# Reviewing a minibinder interface on ComJ

The site on competence protein ComJ from Stenotrophomonas poses a mixed chemical problem. It is formed mostly by loops, where aromatic and aliphatic side chains lie among acidic groups and exposed backbone. A binder must cover the nonpolar surface without burying polar atoms that have no partner.

Target sequence, possibly one domain of the protein: MSIVEMNIHISYAQLCVFSSNLDHPFNQWSERHVSQGFSWRDCSVSFRTLLEEGRCVVRAYVDEPIPSLGVDVVRAFKVPFVTTDGHIEIGSVIDTVPLQLAPGDYVLQVELLWASPDIQQANVRLNKGAGQLDILRADGSIERDGALDAVAVAAL

Starting binder, 68 residues: MTLKEVREEVERLLSEGNKKEAYEVLKDFAEDNPDVARFLRRFGGMVNLISVSKFREDFREFFREIEQ

Here is the predicted structure of the unmutated complex.
Amino acid sequence: MSIVEMNIHISYAQLCVFSSNLDHPFNQWSERHVSQGFSWRDCSVSFRTLLEEGRCVVRAYVDEPIPSLGVDVVRAFKVPFVTTDGHIEIGSVIDTVPLQLAPGDYVLQVELLWASPDIQQANVRLNKGAGQLDILRADGSIERDGALDAVAVAAL
Amino acid sequence: MTLKEVREEVERLLSEGNKKEAYEVLKDFAEDNPDVARFLRRFGGMVNLISVSKFREDFREFFREIEQ
């Protein structure tokens, strides 16, 4: 159980969470992935950020109780996430920070909000368990209606 | 098309906001140009996600390098 804070420079409009052991950790983005707000596969997911580029304060919560979504949360998602060796990365396409977890199956909840008018915040909540893809909160840029695309192809 | 002609056409399309058309021009040219193919592998996965402005910025930087 822990809370870790990171400063990530977002580039290319995404925040990524992936297993460190992947040769090709980033994902292709279909139009549905863009409209749903994420591109997901078992060991790698990326979330469409509020700004294309800029500062993001990331708060990672490992096995911490999950509160109700605050009114200040702009977007929120829940996805399954798997790590076989517990070594993961959180960050942008070019700027990642390692984090060690107990190996296993997690539910990953990501909440995007503003820390200040020009600085994003991402809460990255990792809890042991099973779950399904879900959009917990959508802003005007995220299309909640329709089937979620649960298949990302690795970007090579 | 020549490399110069491709660059000019892509710049025109991007100036008009036509990111997908610009991408298709580059994709067709990449069949015979390894440097352009390398550029597209970097961005092919995220072209739907990033802005025209970001793509144009990266295109200009990379293309300048290969024209030398």

The binder meets the target mainly through its third and fourth helices and the loop between them. Binder Leu49 sits among target Ala13, Gln14, Trp29, Val34 and Arg48, while several binder side chains gather around target Tyr12.

None of these binders has been made or assayed, so all structures and binding effects are predictions. Each candidate carries several changes to the incumbent, the best design so far, and is compared with it.

## The connecting loop and its flanking helices

Candidate 1 is I50V+F55L. Loop residue Ile50 rests against target Tyr12, and Phe55 in helix 4 has no steady target contact. Predicted affinity decreases. Val50 still meets Tyr12 and Leu55 stays clear of the target. Binder Met46 gains contact with target Val93, while the salt bridge from binder Lys20 to target Glu31 disappears. These contacts offer no clear explanation.

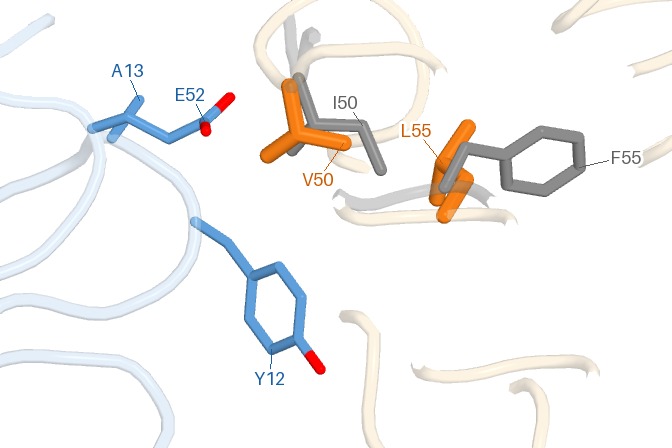
I50V+F55L near target Tyr12, Ala13 and Glu52, with old side chains gray, new ones orange and target residues blue. Each close-up shows one of several predicted models, with close polar atoms joined by dashes; only those that persist from model to model count as bonds in the text.

Candidate 2 is K27V+N48P. Lys27 in helix 2 has no lasting contact with the target, and loop residue Asn48 hydrogen-bonds to the backbone of target Trp29. The pair is expected to reduce affinity. Val27 makes no steady contact, and Pro48 only grazes target Trp29 and Val34. Binder Met46 again reaches target Val93, and the Lys20 salt bridge again breaks. In this setting, proline may gain too little contact to repay the lost hydrogen bond.

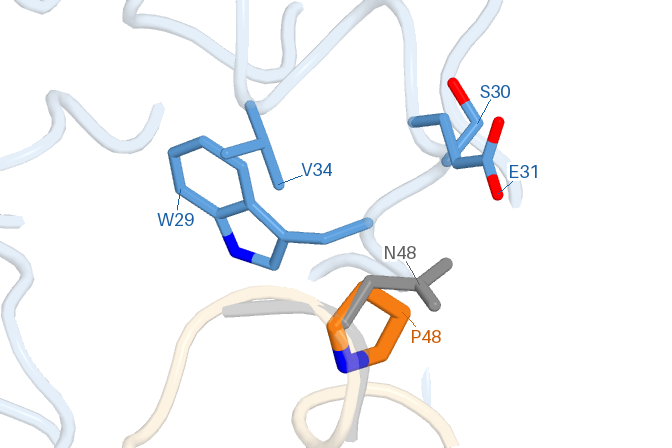
N48P beside target Trp29, Glu31 and Val34.

Candidate 3 combines R41M+M46G+I50V+E67L. Arg41 in helix 3 brushes target Leu156, Met46 and Ile50 in the loop lie against target Tyr12, and Glu67 in helix 4 has no steady contact. Predicted affinity increases, and this becomes the incumbent.

Met41 grazes target Val93, Val50 stays on Tyr12, and Leu67 remains uninvolved. Gly46 lightly meets target Gln14, Asn27 and Trp29. The backbones of binder Phe43 and Gly44 now hydrogen-bond to Gln14, and binder Lys54 gains contact with target Glu53. Removing the side chain at 46 plausibly lets the loop settle closer, though no change is tested alone. The Lys20 salt bridge is lost here too, so it appears dispensable.

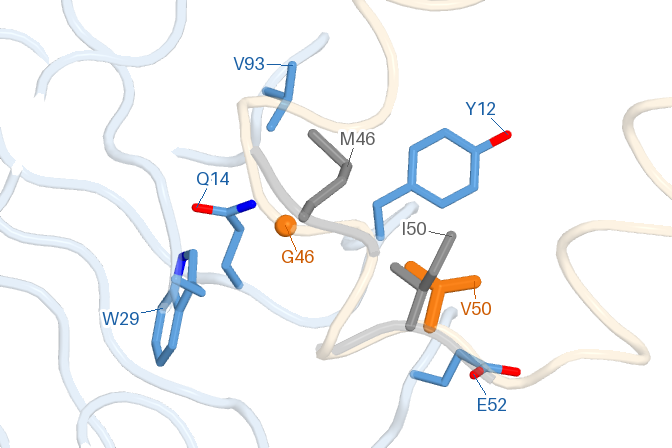
M46G+I50V among target Tyr12, Gln14, Trp29 and Glu52.

## Around target Trp29 and Gln14

In candidate 4, F39L+L49K+S51D, the changes replace Phe39 of helix 3, which skims target Tyr12, Leu49 in its pocket beside target Trp29, and loop residue Ser51, which hydrogen-bonds to target Glu52 through backbone and side chain. Predicted affinity decreases sharply, and no reliable binding pose emerges. Charge is a likely cause: lysine would enter a largely nonpolar pocket near target Arg48, and aspartate would face Glu52.

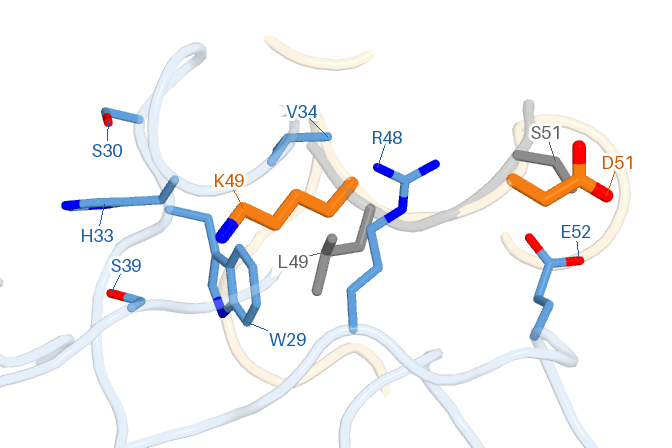
L49K+S51D overlaid on the incumbent's pose, with target Trp29, Val34, Arg48 and Glu52.

Candidate 5, L49T+K54R, alters the same leucine along with Lys54 in helix 4, which touches target Tyr12 and Glu52 and forms a salt bridge with Glu53. It is expected to reduce affinity greatly, and its placement is uncertain. Arginine preserves the charge, so suspicion falls more on threonine, which is shorter and more polar than leucine.

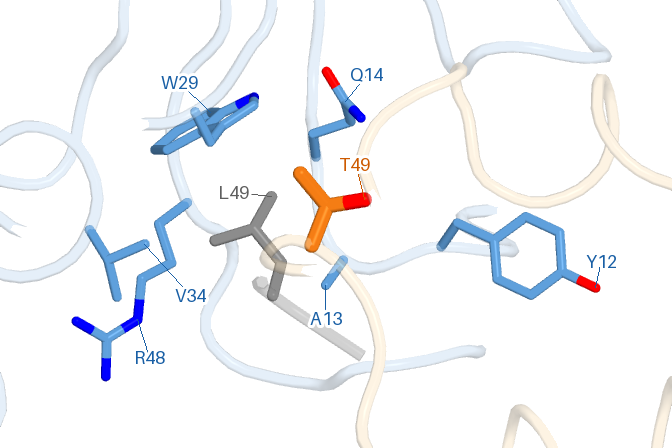
L49T overlaid on the incumbent's pose, among target Ala13, Gln14, Trp29, Val34 and Arg48.

Candidate 6 is R42Y+G46R+E65A. Arg42 in helix 3 leans on target Tyr12, Gly46 lies lightly against target Gln14, Asn27 and Trp29, and Glu65 in helix 4 has no steady contact. A large decrease in affinity is predicted, with no dependable pose. A long, charged side chain at 46 may obstruct the loop's close approach, although the bulky tyrosine could also contribute.

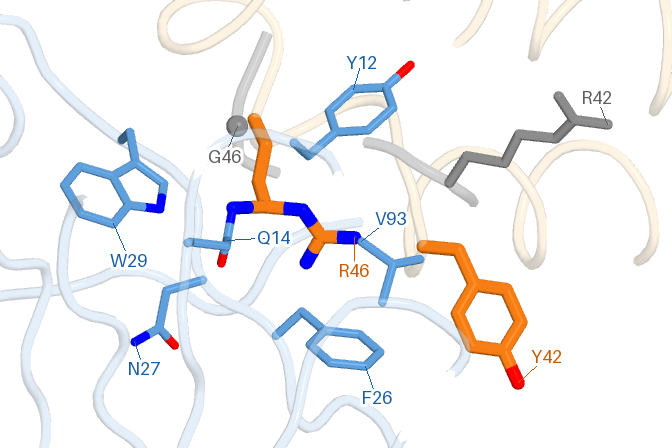
G46R+R42Y near target Tyr12, Gln14, Trp29 and Val93.

Candidate 7, G44A+N48L+K54I, changes residues with polar links to the target: Gly44 through its backbone to Gln14, Asn48 to the backbone of Trp29, and Lys54 to Glu53. Predicted affinity falls steeply, and the binder cannot be placed with confidence. Isoleucine cannot form the salt bridge, leucine cannot replace the asparagine's hydrogen bond, and even alanine may strain a turn that suits glycine.

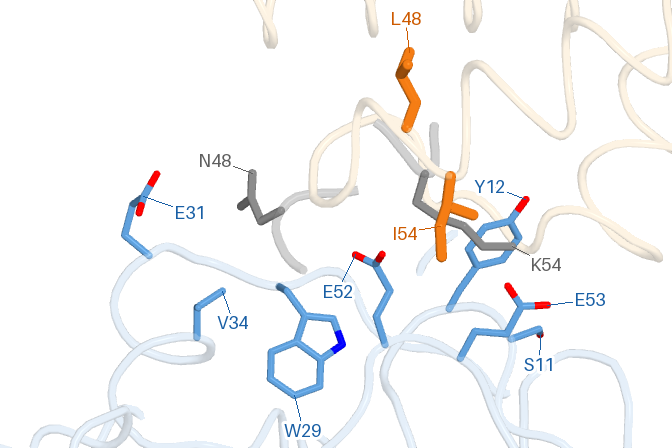
K54I+N48L overlaid on the incumbent's pose, with target Tyr12, Trp29, Glu52 and Glu53.

Candidate 8 makes R42K+L49Q, at the arginine against target Tyr12 and the leucine in the Trp29 pocket. The changes are expected to reduce affinity markedly, leaving the pose unresolved. Lysine is a conservative replacement, so the likelier cost is burying glutamine's amide where a hydrocarbon had been.

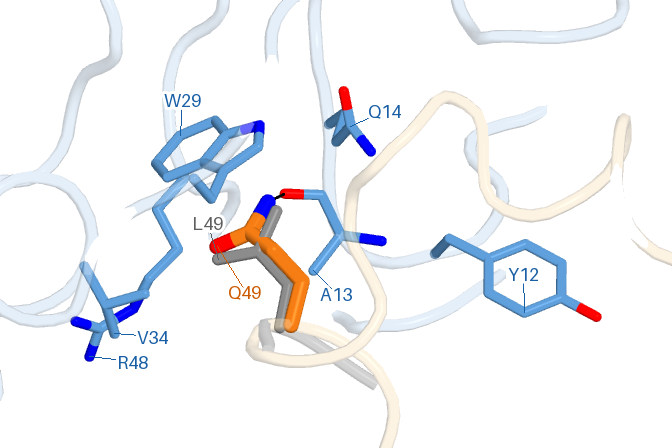
L49Q among target Ala13, Gln14, Trp29, Val34 and Arg48.

Candidate 9 rewrites the loop with G44L+G46Q+L49F+V50S. Both glycines lie by target Gln14, Leu49 occupies the pocket, and Val50 covers target Tyr12. Predicted affinity decreases greatly, without a trustworthy pose. Bulk at the glycine positions, a rigid ring in the pocket and a hydroxyl against Tyr12 could each be responsible.

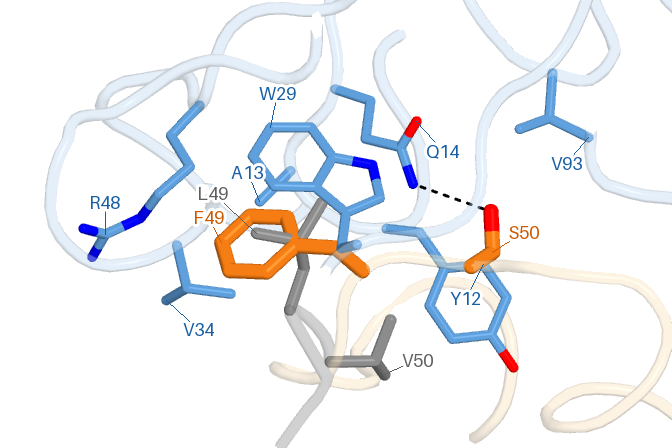
L49F+V50S near target Tyr12, Gln14, Trp29 and Val34.

## Target Tyr12 and the surrounding loops

Candidate 10 is K27V+M41R+F43I. Lys27 has no steady contact, Met41 grazes target Val93, and Phe43 in helix 3 bonds through its backbone to target Gln14. This set is expected to enhance affinity and becomes the incumbent.

Val27 now brushes target Leu156. The restored Arg41 hydrogen-bonds to the backbone of target Asp23 and rests on Pro25. Ile43 keeps the Gln14 bond and adds contact with Tyr12. These gains appear to outweigh the losses: binder Arg42 leaves Tyr12, Gly45 loses its backbone bond to target Trp29, and Ser51 loses its side-chain bond to target Glu52. K27V also appeared in candidate 2, so it is no guarantee of improvement.

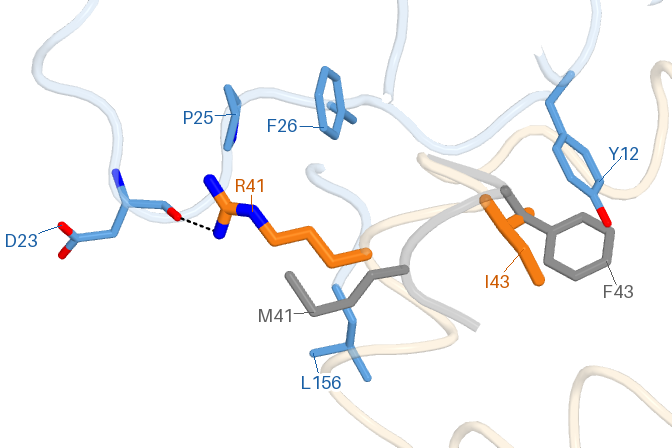
F43I+M41R with target Tyr12, Asp23, Pro25 and Leu156.

Candidate 11 is G46S+S51P. Gly46 now skims target Tyr12, Gln14 and Trp29, and Ser51 holds target Glu52 by a backbone hydrogen bond. Predicted affinity drops sharply. Ser46 touches Tyr12 and hydrogen-bonds to its backbone and to Gln14, while Pro51 merely rests against Glu52. Binder Ile43 and Leu49 lose their links to Gln14, and Val50 leaves Glu52. Proline has no backbone NH to donate, and serine may displace the loop, so the new hydrogen bonds seem to cost more than they supply.

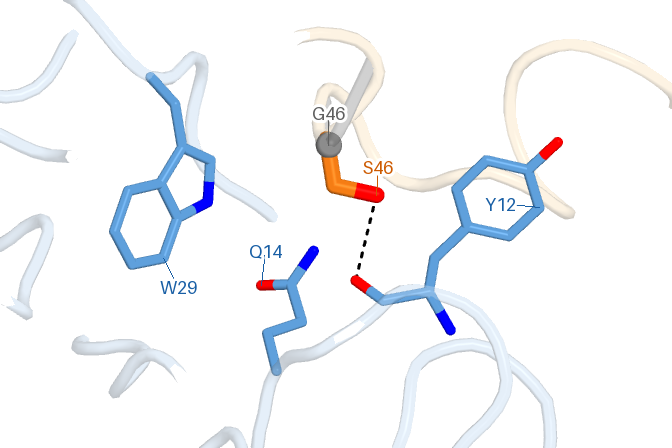
G46S beside target Tyr12, Gln14 and Trp29.

Candidate 12 combines R42E+L49M+K54E+D58K. Arg42 now lies against target Ile94, Leu49 fills the pocket, Lys54 pairs with target Glu53, and Asp58 in helix 4 hydrogen-bonds to target Tyr12. The combination is expected to reduce affinity substantially.

Glu42 keeps the Ile94 contact, but Met49 loses target Gln14 and Val34. Glu54 sits close to the like charges of target Glu52 and Glu53. Lys58 bridges to Glu53 and still touches Tyr12, though without the hydrogen bond. Binder Arg41 and Ser51 also lose their hydrogen bonds. Repulsion and poorer pocket filling probably outweigh the relocated salt bridge.

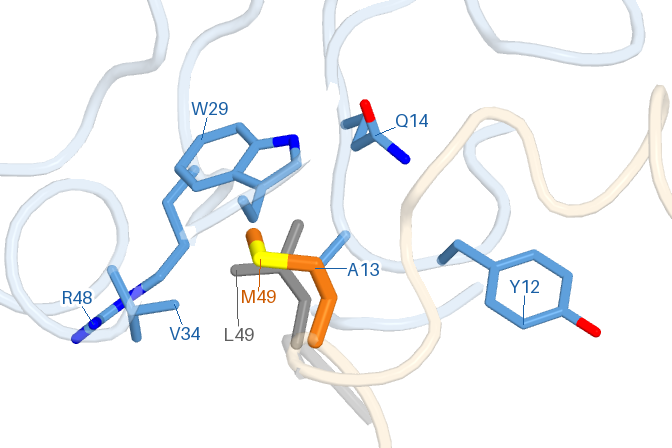
L49M among target Ala13, Gln14, Trp29, Val34 and Arg48.

Candidate 13 is L40K+S51V+D58E. Leu40 in helix 3 contacts target Leu156, Ser51 bonds to target Glu52, and Asp58 bonds to target Tyr12. Predicted affinity is far lower, and no credible pose is found. Lysine brings charge to a nonpolar contact, branched valine may distort the loop, and the longer glutamate may misplace its carboxylate.

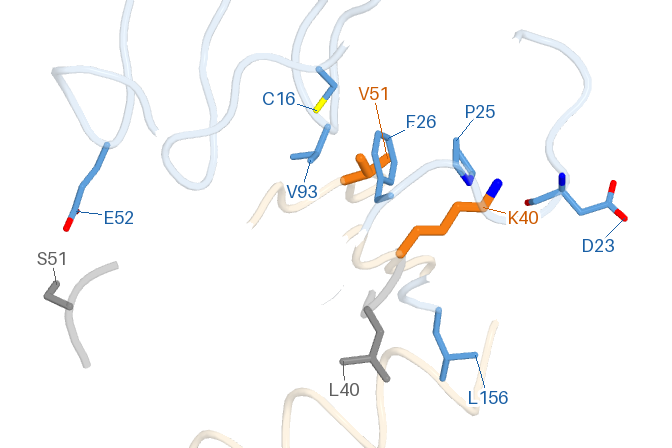
S51V+L40K overlaid on the incumbent's pose, with target Phe26, Glu52 and Leu156.

Candidate 14, I43R+L49Q+V50L+D58E, changes the pocket leucine together with Ile43, Val50 and Asp58, all of which touch target Tyr12. A steep decrease in affinity is predicted, and the binder's position is uncertain. Glutamine again puts a polar group in the pocket, while the other replacements may crowd the tyrosine.

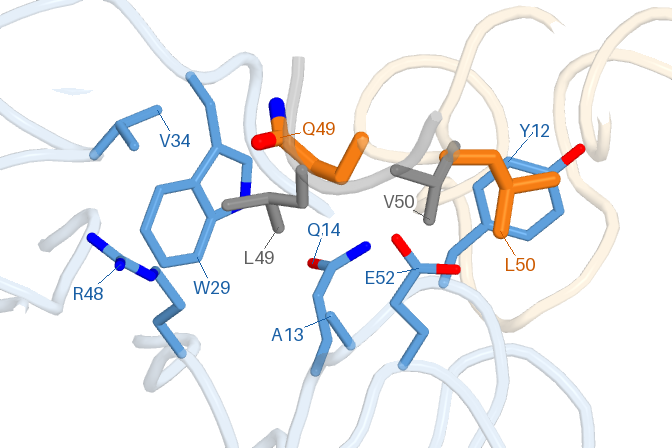
L49Q+V50L overlaid on the incumbent's pose, with target Tyr12, Trp29, Val34 and Glu52.

Candidate 15 is L40F+I43L+L49E, at the residues meeting target Leu156, Tyr12 and the Trp29 pocket, respectively. It is expected to reduce affinity severely and yields no reliable complex. The first two changes stay hydrophobic, making a buried carboxylate at 49 the likeliest problem, even with target Arg48 nearby.

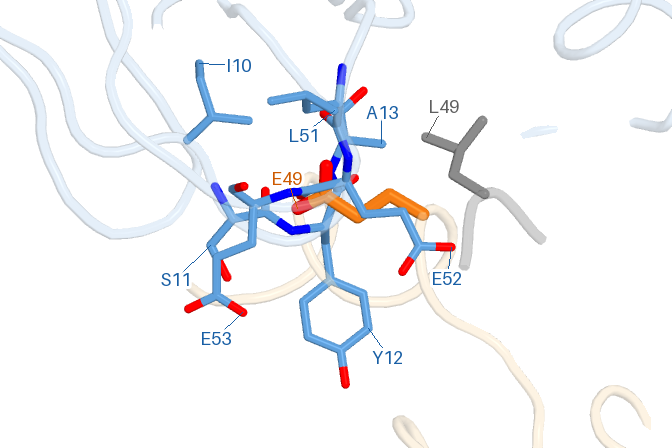
L49E overlaid on the incumbent's pose, with target Tyr12, Ala13, Glu52 and Glu53.

Candidate 16 makes L40V+G44M+S51T+K54L. The old residues contact target Leu156, Gln14, Glu52 and Glu53, respectively, with Lys54 also lying on Tyr12. Predicted affinity decreases heavily, and the pose is undetermined. As in candidate 7, position 44 gains a side chain and position 54 loses its charge, either of which could account for the result.

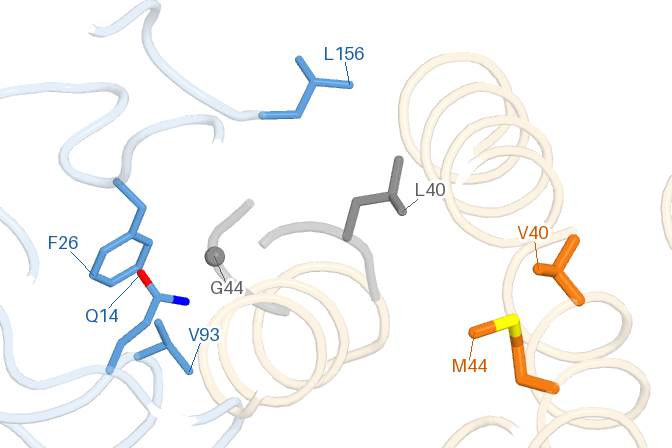
G44M+L40V overlaid on the incumbent's pose, with target Gln14, Phe26, Val93 and Leu156.

## Target Trp29 and the acidic edge

Candidate 17 is N48P+E57R. Asn48 hydrogen-bonds to the backbone of target Trp29, and Glu57 in helix 4 has no steady contact. Predicted affinity increases, giving a new incumbent.

Pro48 rests against Trp29, and Arg57 forms a salt bridge with target Glu53. Binder Lys54 gains a hydrogen bond to the backbone of target Ser11 and contacts with Glu52 and Glu53, while binder Ile43 loses its Gln14 bond. Turning an acid into a base plausibly suits this acidic edge. Proline meets Trp29 more fully than in candidate 2, perhaps because the loop has since changed, but its own contribution is not isolated.

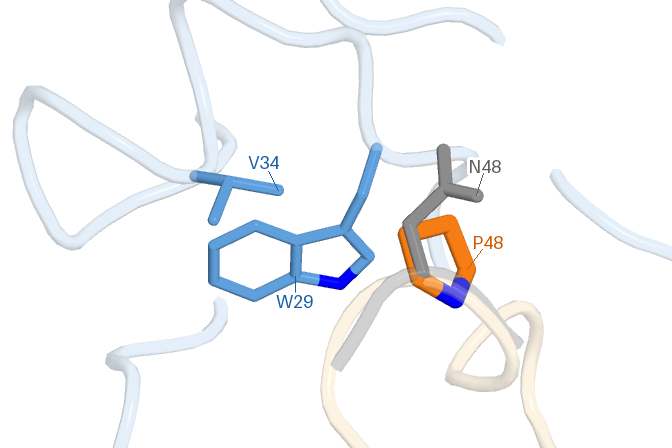
N48P beside target Trp29 and Val34.

Candidate 18 is L40E+I43V+P48K+R57H. Leu40 now only grazes target Leu156, while Ile43 contacts target Tyr12, Pro48 meets Trp29, and Arg57 pairs with Glu53. The changes are expected to reduce affinity greatly, and no dependable pose remains. Histidine, shorter and mostly neutral, probably forfeits the salt bridge, and the new charges at 40 and 48 replace nonpolar contacts.

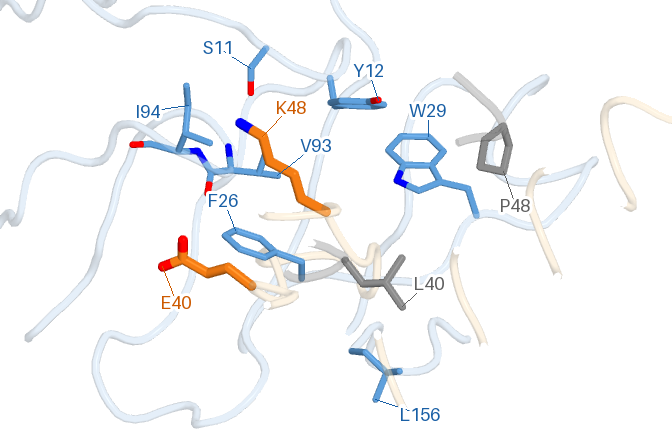
P48K+L40E overlaid on the incumbent's pose, with target Tyr12, Phe26, Trp29 and Leu156.

## What the predictions favor

Candidate 17 is the best design overall. It carries K27V+F43I+M46G+N48P+I50V+E57R+E67L relative to the start, with much higher predicted affinity and a confidently modelled interface.

Final binder: MTLKEVREEVERLLSEGNKKEAYEVLVDFAEDNPDVARFLRRIGGGVPLVSVSKFRRDFREFFREILQ

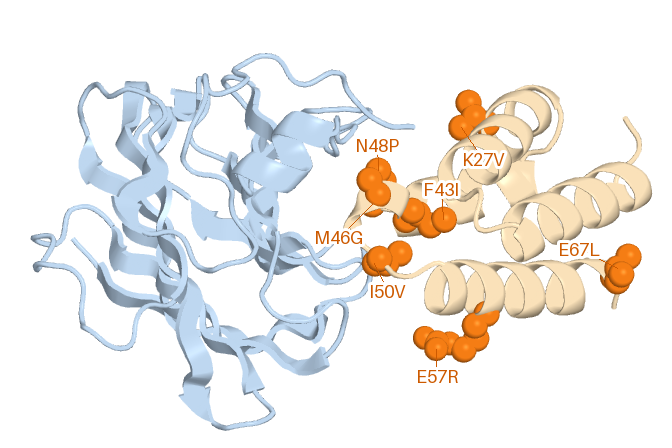
The final complex, with the target pale blue, the binder pale orange and side chains that differ from the start as orange spheres.

The predictions favor leucine at binder position 49, in the pocket formed by target Ala13, Gln14, Trp29, Val34 and Arg48. Every candidate replacing it fares far worse, though each also carries other changes. The loop around it appears to need glycine at 44 and 46 for a close approach to target Gln14, and serine at 51 to hydrogen-bond with target Glu52. Proline at 48 can cover Trp29 in the final setting.

Around target Tyr12, the favored binder residues are aliphatic Ile43 and Val50, with Asp58 as a hydrogen-bond partner. Target Glu52 and Glu53 call for positive charge, supplied by binder Lys54 and Arg57. At the periphery, binder Arg41 bonds to the backbone of target Asp23, Arg42 rests on target Ile94, and Val27 meets target Leu156.

The predictions argue against polar or charged groups at 49, charge at 40, side chains at the loop's glycine positions 44 and 46, proline at 51, and acids facing the target's glutamates. They also favor judging a new hydrogen bond or salt bridge by the contacts it displaces.